Nanobody edits against a DUF1330 domain-containing protein

Target, from Pseudomonadota: MKTLLTFVLAGILNSSITAYALDVTETKGLAYYISEFEVTDTEGIKPYSAQVTASFQPYGGRYMVRGGKITSLEGKQDKRMVIIAFDSLEQAKAWYYSERYQSLIPIRQKSATATVYFVEGVSLPLNTQNSH

Starting nanobody: QVQLVETGGGLVQAGGSLRLSCATSGFTSGKYGMGWYRQAPGKERELVASIFSDGRILYADSVKGRFTISRDNAKNTISLEMNSLKPDDTAVYYCNIIDLDNPGKHNWGQGTQVTVSS

Computed backbone of the complex, before any changes:
């Protein structure tokens, strides 16, 4: 009886309790650096490949894909792919524009053709953040 | 326009502690990364710790658990508390602020020397 009256008056309170139970701080999704590339000089790319991991790790970067085999389903897929995940676009930008990574870009560009860009992932409830 | 002044460096024995401070002025960005970097002789400048405008904090693996970055918005300062110092921590330490809406520009001050003797 009081619970039902509380639920009617707290239709606001029940919504408030539900809002508290569901008031999970939404976190931004991950950010992904995507590189679709073709190596044009296999010896010339080696200094880049040797150094790139150390450039992004301090910014929380980690490989999701590093030139893995592509299985085509529709369309022609003739490029290789790198995907590096970051916890936020802000961290990914801080890496990309870091002095260390910027110094590697000319080496990559001389030895590969690439299209590079960031993609933001979906936003997740705070509860999923505990799994990292 | 952006001005950064590092203080708090010095000579300390291994296992000791130091607190670096960075006075900041002249920036107005809403999205930023503030960081401490270090450069040892003959090496590239490397990130040590960052704090972002959304409150996220990053540490280099070599300093995790030993260093703490913090920000005092009222005083426009960022600090690096360094504990359990090792000789390998010897470097010039710089602070930097990156405007994440216009991130192509870096401004570096003179830095502050940290020397850790064995």
């Amino acid at each position: 009886m009081k619970t039902l009256l509380t639920f009617v008056l707290a239709g606001i309170l029940n919504s408030s309790i539900t809002a508290y139970a569901l008031d999970v701080t939404e976190t931004k999704g991950l950010a992904y650096y995507i590189s679709e590339f073709e190596v044009t000089d296999t010896e010339g790319i080696k200094p880049y490949s040797a150094q790139v991991t150390a450039s992004f790790q301090p910014y929380g970067g980690r490989y999701m894909v590093r030139g893995g085999k592509i299985t085509s389903l529709e369309g022609k897929q003739d490029k290789r792919m790198v995907i590096i995940a970051f916890d936020s676009l802000e961290q990914a930008k801080a890496w990309y524009y870091s002095e260390r990574y910027q110094s590697l870009i000319p080496i990559r560009q001389k030895s590969a053709t690439a299209t590079v860009y960031f993609v933001e992932g979906v936003s997740l409830p705070l509860n999923t953040q505990n799994s990292h | 326009q952006v001005q950064l002044v590092e203080t708090g460096g010095g000579l300390v024995q291994a296992g000791g502690s130091l607190r670096l401070s960075c006075a900041t002025s002249g920036f107005t960005s809403g999205k930023y990364g503030m960081g401490w970097y270090r450069q040892a002789p003959g090496k590239e400048r490397e990130l040590v710790a960052s704090i972002f405008s959304d409150g996220r904090i990053l540490y280099a693996d070599s300093v995790k658990g030993r260093f703490t970055i913090s920000r005092d918005n009222a005083k426009n300062t960022i600090s690096l508390e360094m504990n359990s110092l090792k000789p390998d921590d010897t470097a010039v330490y710089y602070c930097n602020i990156i405007d994440l809406d216009n991130p192509g520009k870096h401004n570096w001050g003179q830095g502050t020397q940290v020397t850790v003797s064995s």

The site comprises the target's helical residues E90, Q91, K93, A94, Y97 and E99 and its loop residues P58, Y59, G60, D87, S88 and S98. Numbering is sequential along each chain and follows no antibody scheme. All structures and binding outcomes here are computational estimates, and none has been measured. Each candidate edits the running best, initially the starting nanobody.

1. K to I at position 31 (CDR1) with H to T at position 106 (CDR3), versus the running best: predicted much weaker. Binder K31 originally sits near the similarly charged target K28, while H106 hydrogen-bonds to the backbone of target Y97. Threonine may be too short for that bond, but the candidate has no reliable pose and neither edit can be singled out.

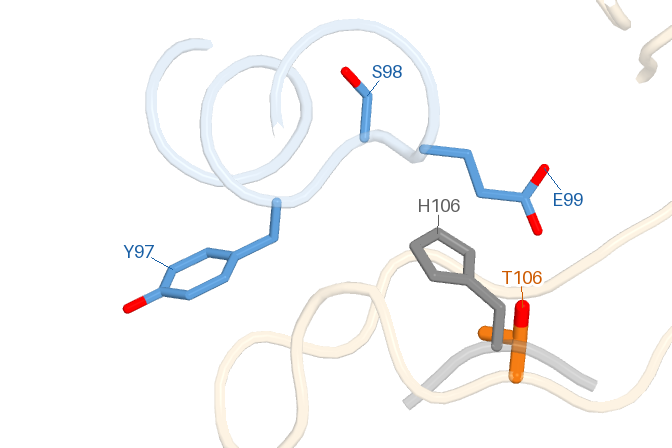
H to T at position 106, laid onto the earlier pose near target Y97, S98 and E99, with the old side chain gray, the new orange and target residues blue. These views use one predicted model apiece and draw its polar contacts as dashes; the text goes by what most predictions agree on, which may be fewer bonds.

2. R to Q at position 56 and L to R at position 58, both in CDR2, give a predicted loss relative to the running best. Binder R56 lies against target D87 and hydrogen-bonds to S88; binder L58 rests on target Y59 and Q91. The new pose is uncertain, though moving positive charge from beside an acid into a hydrophobic contact is plausibly costly.

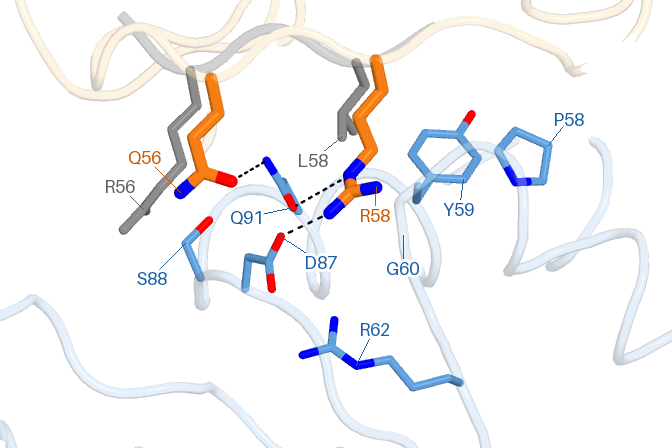
R to Q at position 56 and L to R at position 58, near target Y59, D87, S88 and Q91.

3. After H to W at position 106, predicted binding improves. Tryptophan keeps the hydrogen bond to the target's Y97 backbone and adds contact with Y97 and S98, while binder I98 also reaches Y97. The larger ring probably helps by covering more surface while still offering an NH donor. This becomes the running best.

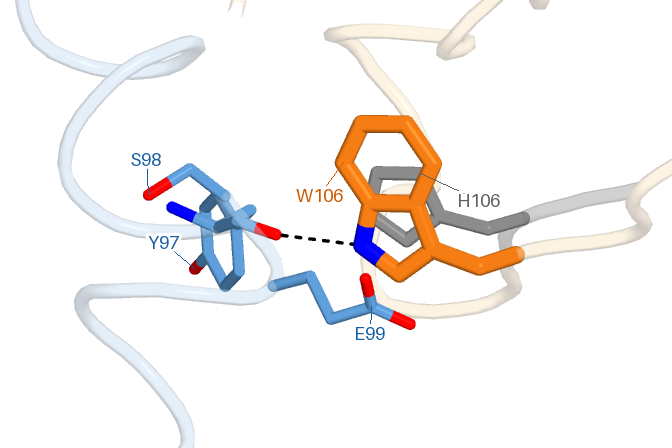
H to W at position 106, with target Y97, S98 and E99.

4. Checked in silico, G to L at position 33 (CDR1) looks like an upgrade. Glycine makes no lasting contact, whereas leucine meets target Y59, probably filling space beside the ring. Binder K31 gains a salt bridge with target E90, and binder R56 a hydrogen bond to Q91, although the bridge from binder E44 to target R100 goes. L33 is carried forward alongside W106.

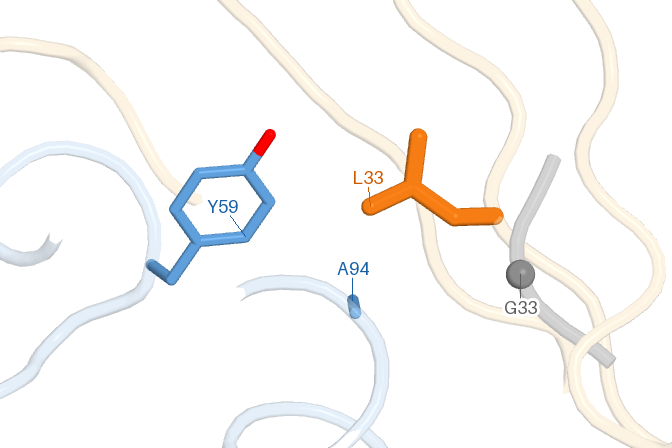
G to L at position 33, with target Y59 and A94.

5. With W back to H at position 106, computed affinity declines sharply. Histidine bonds to the target's Y97 backbone but lacks tryptophan's contact with S98 and E99. Binder L33 also leaves target Y59, and binder L47 leaves P58, suggesting that the large ring helps seat the whole interface.

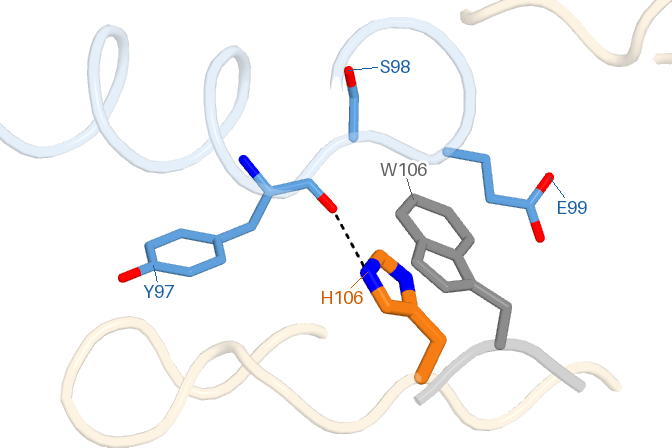
W to H at position 106, with target Y97, S98 and E99.

6. Against the running best, L to I at position 33 loses heavily on predicted affinity. Isoleucine touches target E90 and A94 instead of Y59. Binder S53 gains hydrogen bonds to E90, but binder K31 loses its salt bridge there. Branching next to the backbone apparently directs this equally hydrophobic side chain to a less useful spot.

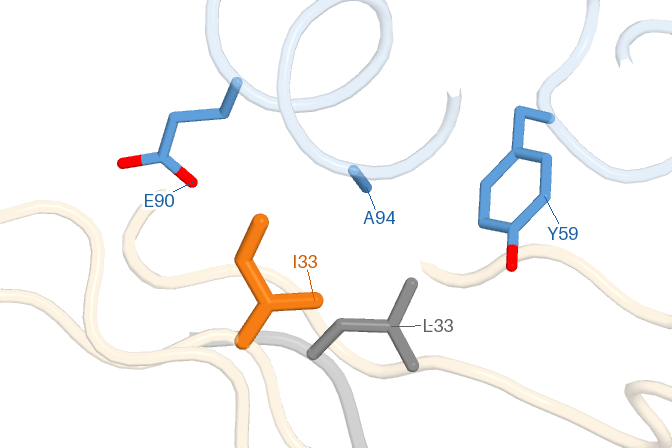
L to I at position 33, with target Y59, E90 and A94.

7. L to I at position 33 plus L to K at position 58, versus the running best: much weaker in the model. Both leucines normally touch target Y59, and no dependable pose emerges without them. Isoleucine alone already causes a large predicted loss, so the lysine's share is unknown.

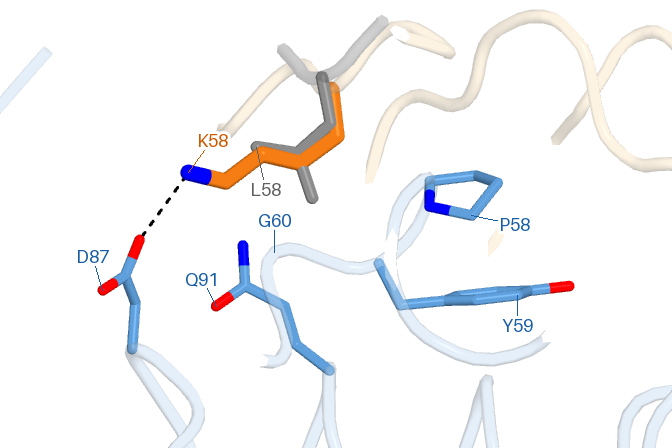
L to K at position 58, near target P58, Y59 and Q91.

8. For F to L at position 52 (CDR2) with R to H at position 56, the computed result is a large loss. Leucine keeps target E90 and Q91 but misses A94. Histidine bonds to Q91 but gives up arginine's hold on target D87, and binder L33 leaves Y59. Shorter reach at either position could be responsible.

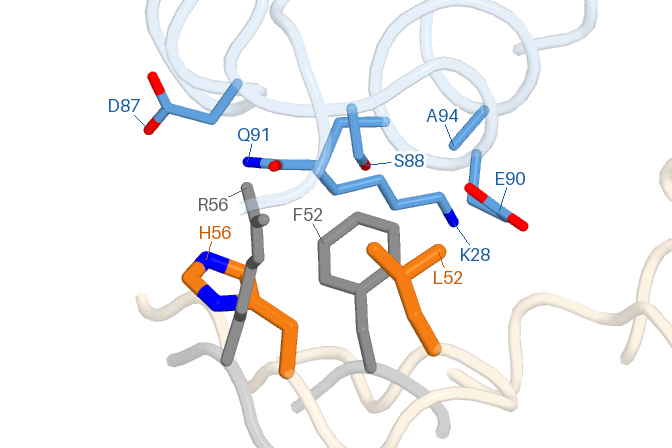
F to L at position 52 and R to H at position 56, with target D87, E90, Q91 and A94.

9. After M to Y at position 34 (CDR1) and I to L at position 98 (CDR3), modelled binding improves. Neither residue at 34 contacts the target consistently. I98 has no stable contact in the running best, whereas L98 settles against target A94 and Y97, and binder L100 adds contact with K93. Better hydrophobic fit is plausible, but neither edit is tested alone. Both are carried forward.

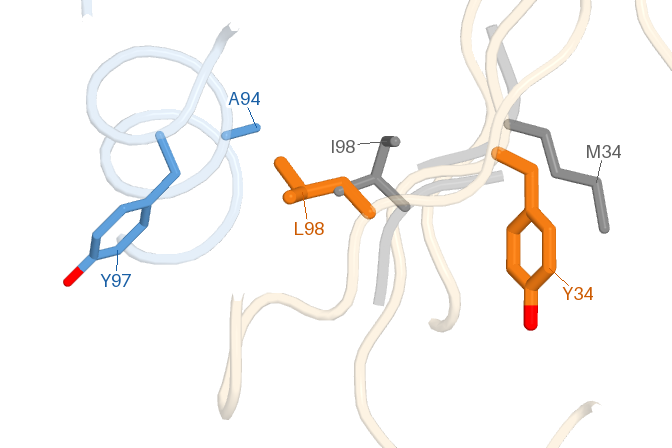
M to Y at position 34 and I to L at position 98, with target A94 and Y97.

10. Checked in silico, P to F at position 103 (CDR3) looks like a major downgrade. Both residues lie against target Y97, and binder W106 gains contact there, but binder L33 loses Y59. Proline's restraint on the loop backbone may matter more than added aromatic surface.

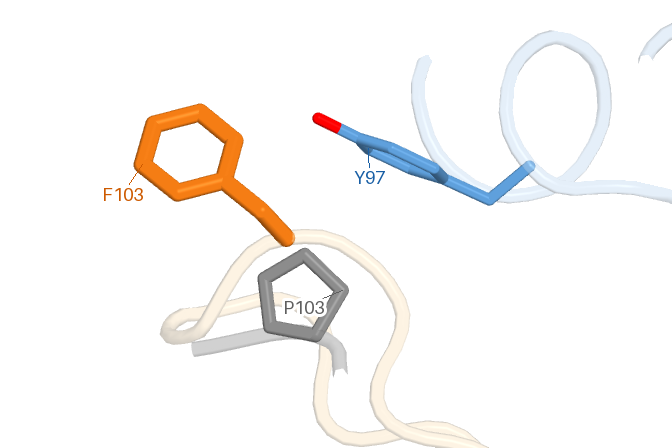
P to F at position 103 beside target Y97, with the old binder laid onto the new pose.

11. With P to V at position 103, predicted affinity falls far below the running best. Valine is close to proline in size and still touches target Y97, yet binder L98 loses that ring. Excess bulk is therefore an unlikely explanation, and altered loop shape a likelier one.

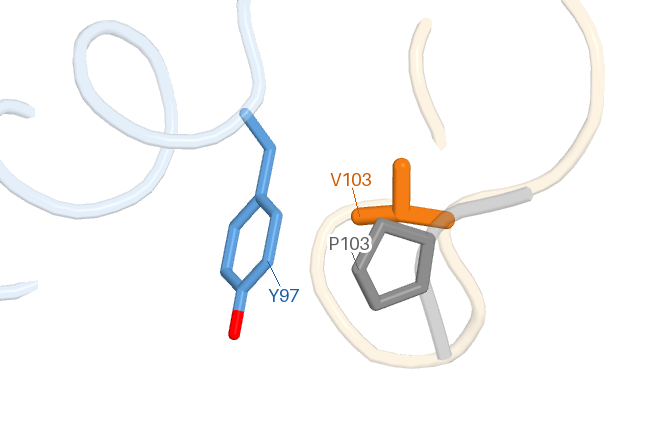
P to V at position 103, beside target Y97.

12. Against the running best, P to M at position 103 loses by a wide margin on computed affinity. Flexible methionine also keeps contact with target Y97, while binder L33 parts from Y59. Hydrophobic contact at 103 is apparently not enough.

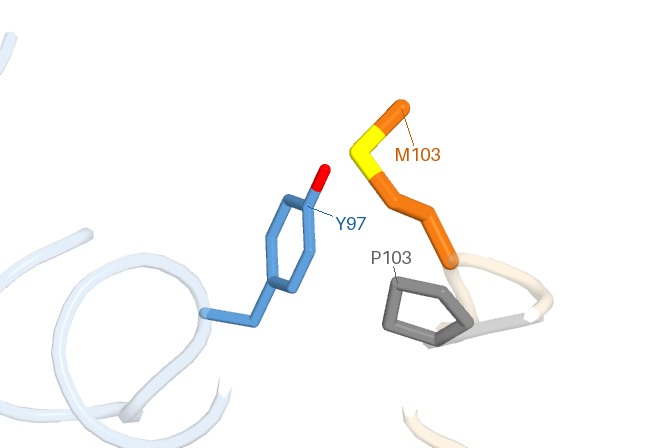
P to M at position 103, beside target Y97.

13. F to I at position 52, versus the running best: predicted far weaker. Phenylalanine spans target E90, Q91 and A94; isoleucine reaches only Q91. Binder R45 loses its salt bridge to E99, R56 its bond to Q91 and L98 its contact with Y97. The broad ring seems to steady the binder on this helix.

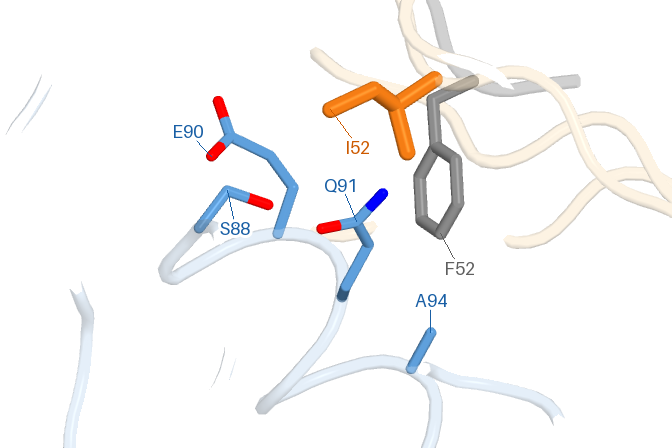
F to I at position 52, with target S88, E90, Q91 and A94.

14. For P to S at position 103, the predicted result is a large loss. Serine only grazes target Y97. Binder Y37 gains a hydrogen bond to Y59, but L33 leaves that residue and binder D101 loses its salt bridge to K93. Four chemically varied replacements now point to proline's backbone constraint as the likely requirement.

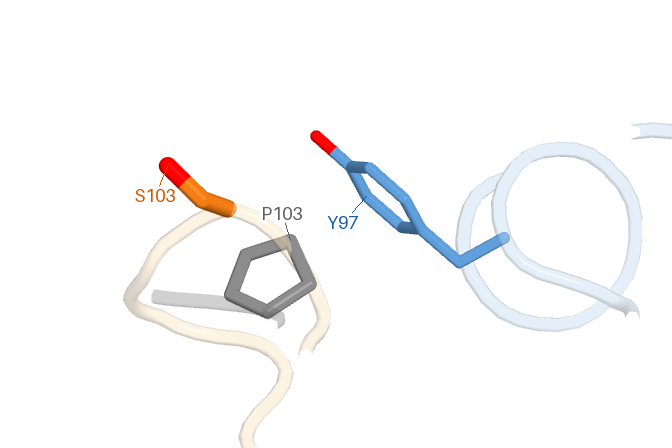
P to S at position 103 beside target Y97, with the old binder laid onto the new pose.

15. After R to N at position 56 and P to V at position 103, modelled binding deteriorates greatly. Arginine hydrogen-bonds to target S88, Q91 and the D87 backbone, while the shorter asparagine just brushes Q91. Valine keeps contact with Y97 but causes a large predicted drop by itself, so asparagine's cost is unresolved.

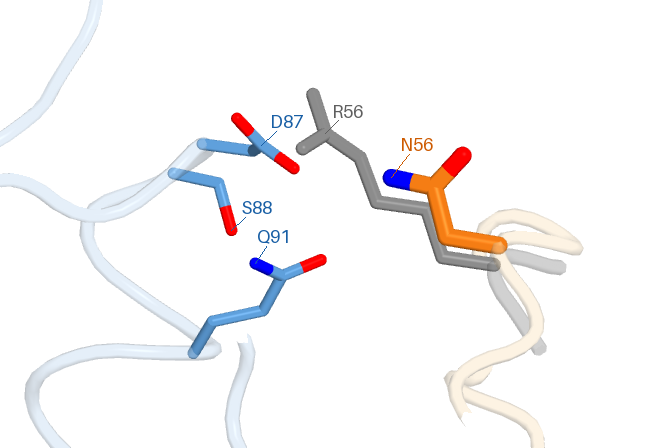
R to N at position 56, with target D87, S88 and Q91.

16. Checked in silico, Y to L at position 32 (CDR1) with D to N at position 54 (CDR2) looks like a downgrade. Position 32 stays out of regular contact. Asparagine removes a negative charge near target E90 but hardly meets it, and binder R56 trades its backbone bond to D87 for a salt bridge. Binder L33 loses Y59 and L98 loses A94, which may outweigh any charge relief; the responsible edit is unclear.

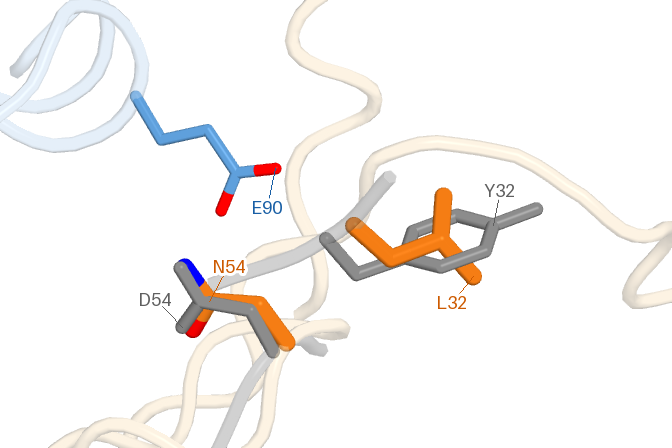
Y to L at position 32 and D to N at position 54, with target E90.

17. With F to L at position 52 alone, computed affinity declines. Leucine retains target E90 and Q91 but not A94, and binder D54 gains contact with E90. The drop is smaller than with isoleucine, consistent with leucine preserving more of the ring's coverage.

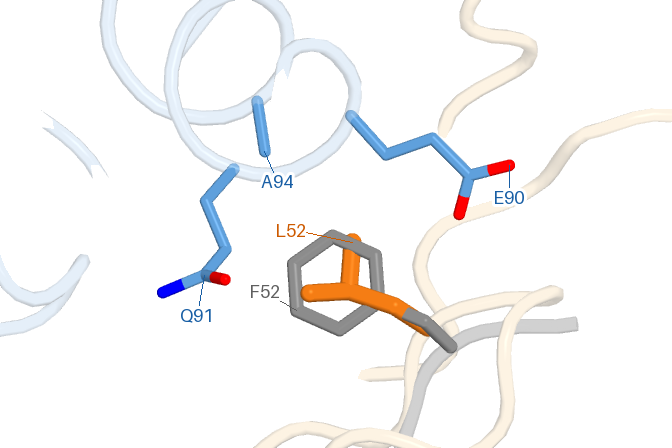
F to L at position 52, with target E90, Q91 and A94.

The overall best is candidate 9, carrying L33, Y34, L98 and W106. It is predicted to bind far better than the start, with moderate confidence in the modelled interface.

Final nanobody: QVQLVETGGGLVQAGGSLRLSCATSGFTSGKYLYGWYRQAPGKERELVASIFSDGRILYADSVKGRFTISRDNAKNTISLEMNSLKPDDTAVYYCNILDLDNPGKWNWGQGTQVTVSS

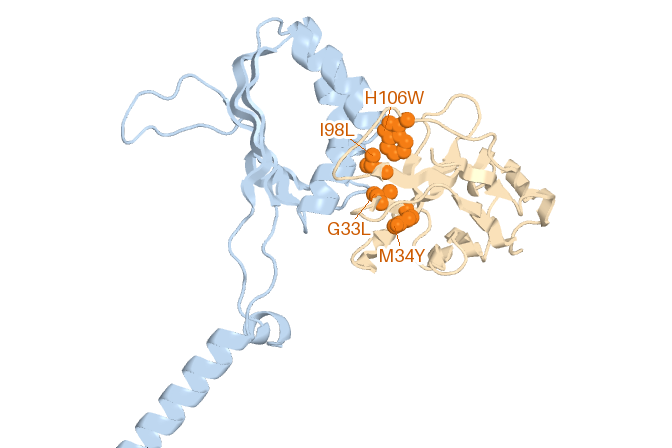
The final complex, with the target pale blue, the binder pale orange and side chains that differ from the start as orange spheres.

The predictions favor hydrophobic side chains of specific shape on this target. Binder L33 covers target Y59 alongside L47 and L58, while aromatic F52 spans E90, Q91 and A94. In CDR3, they favor proline at 103 against Y97, and tryptophan at 106 for its broad ring and backbone hydrogen bond. L98, supported only together with Y34, joins L100 on the same helix.

Polar contacts complete the modelled interface: binder R56 with target D87, S88 and Q91, D101 with K93, and R45 and W108 with E99. The predictions argue against isoleucine at 33, smaller side chains at 52 or 106, and replacing P103. Shortening R56, putting positive charge at 58 and neutralizing D54 appear only in unfavorable pairs, so the case against each is weaker.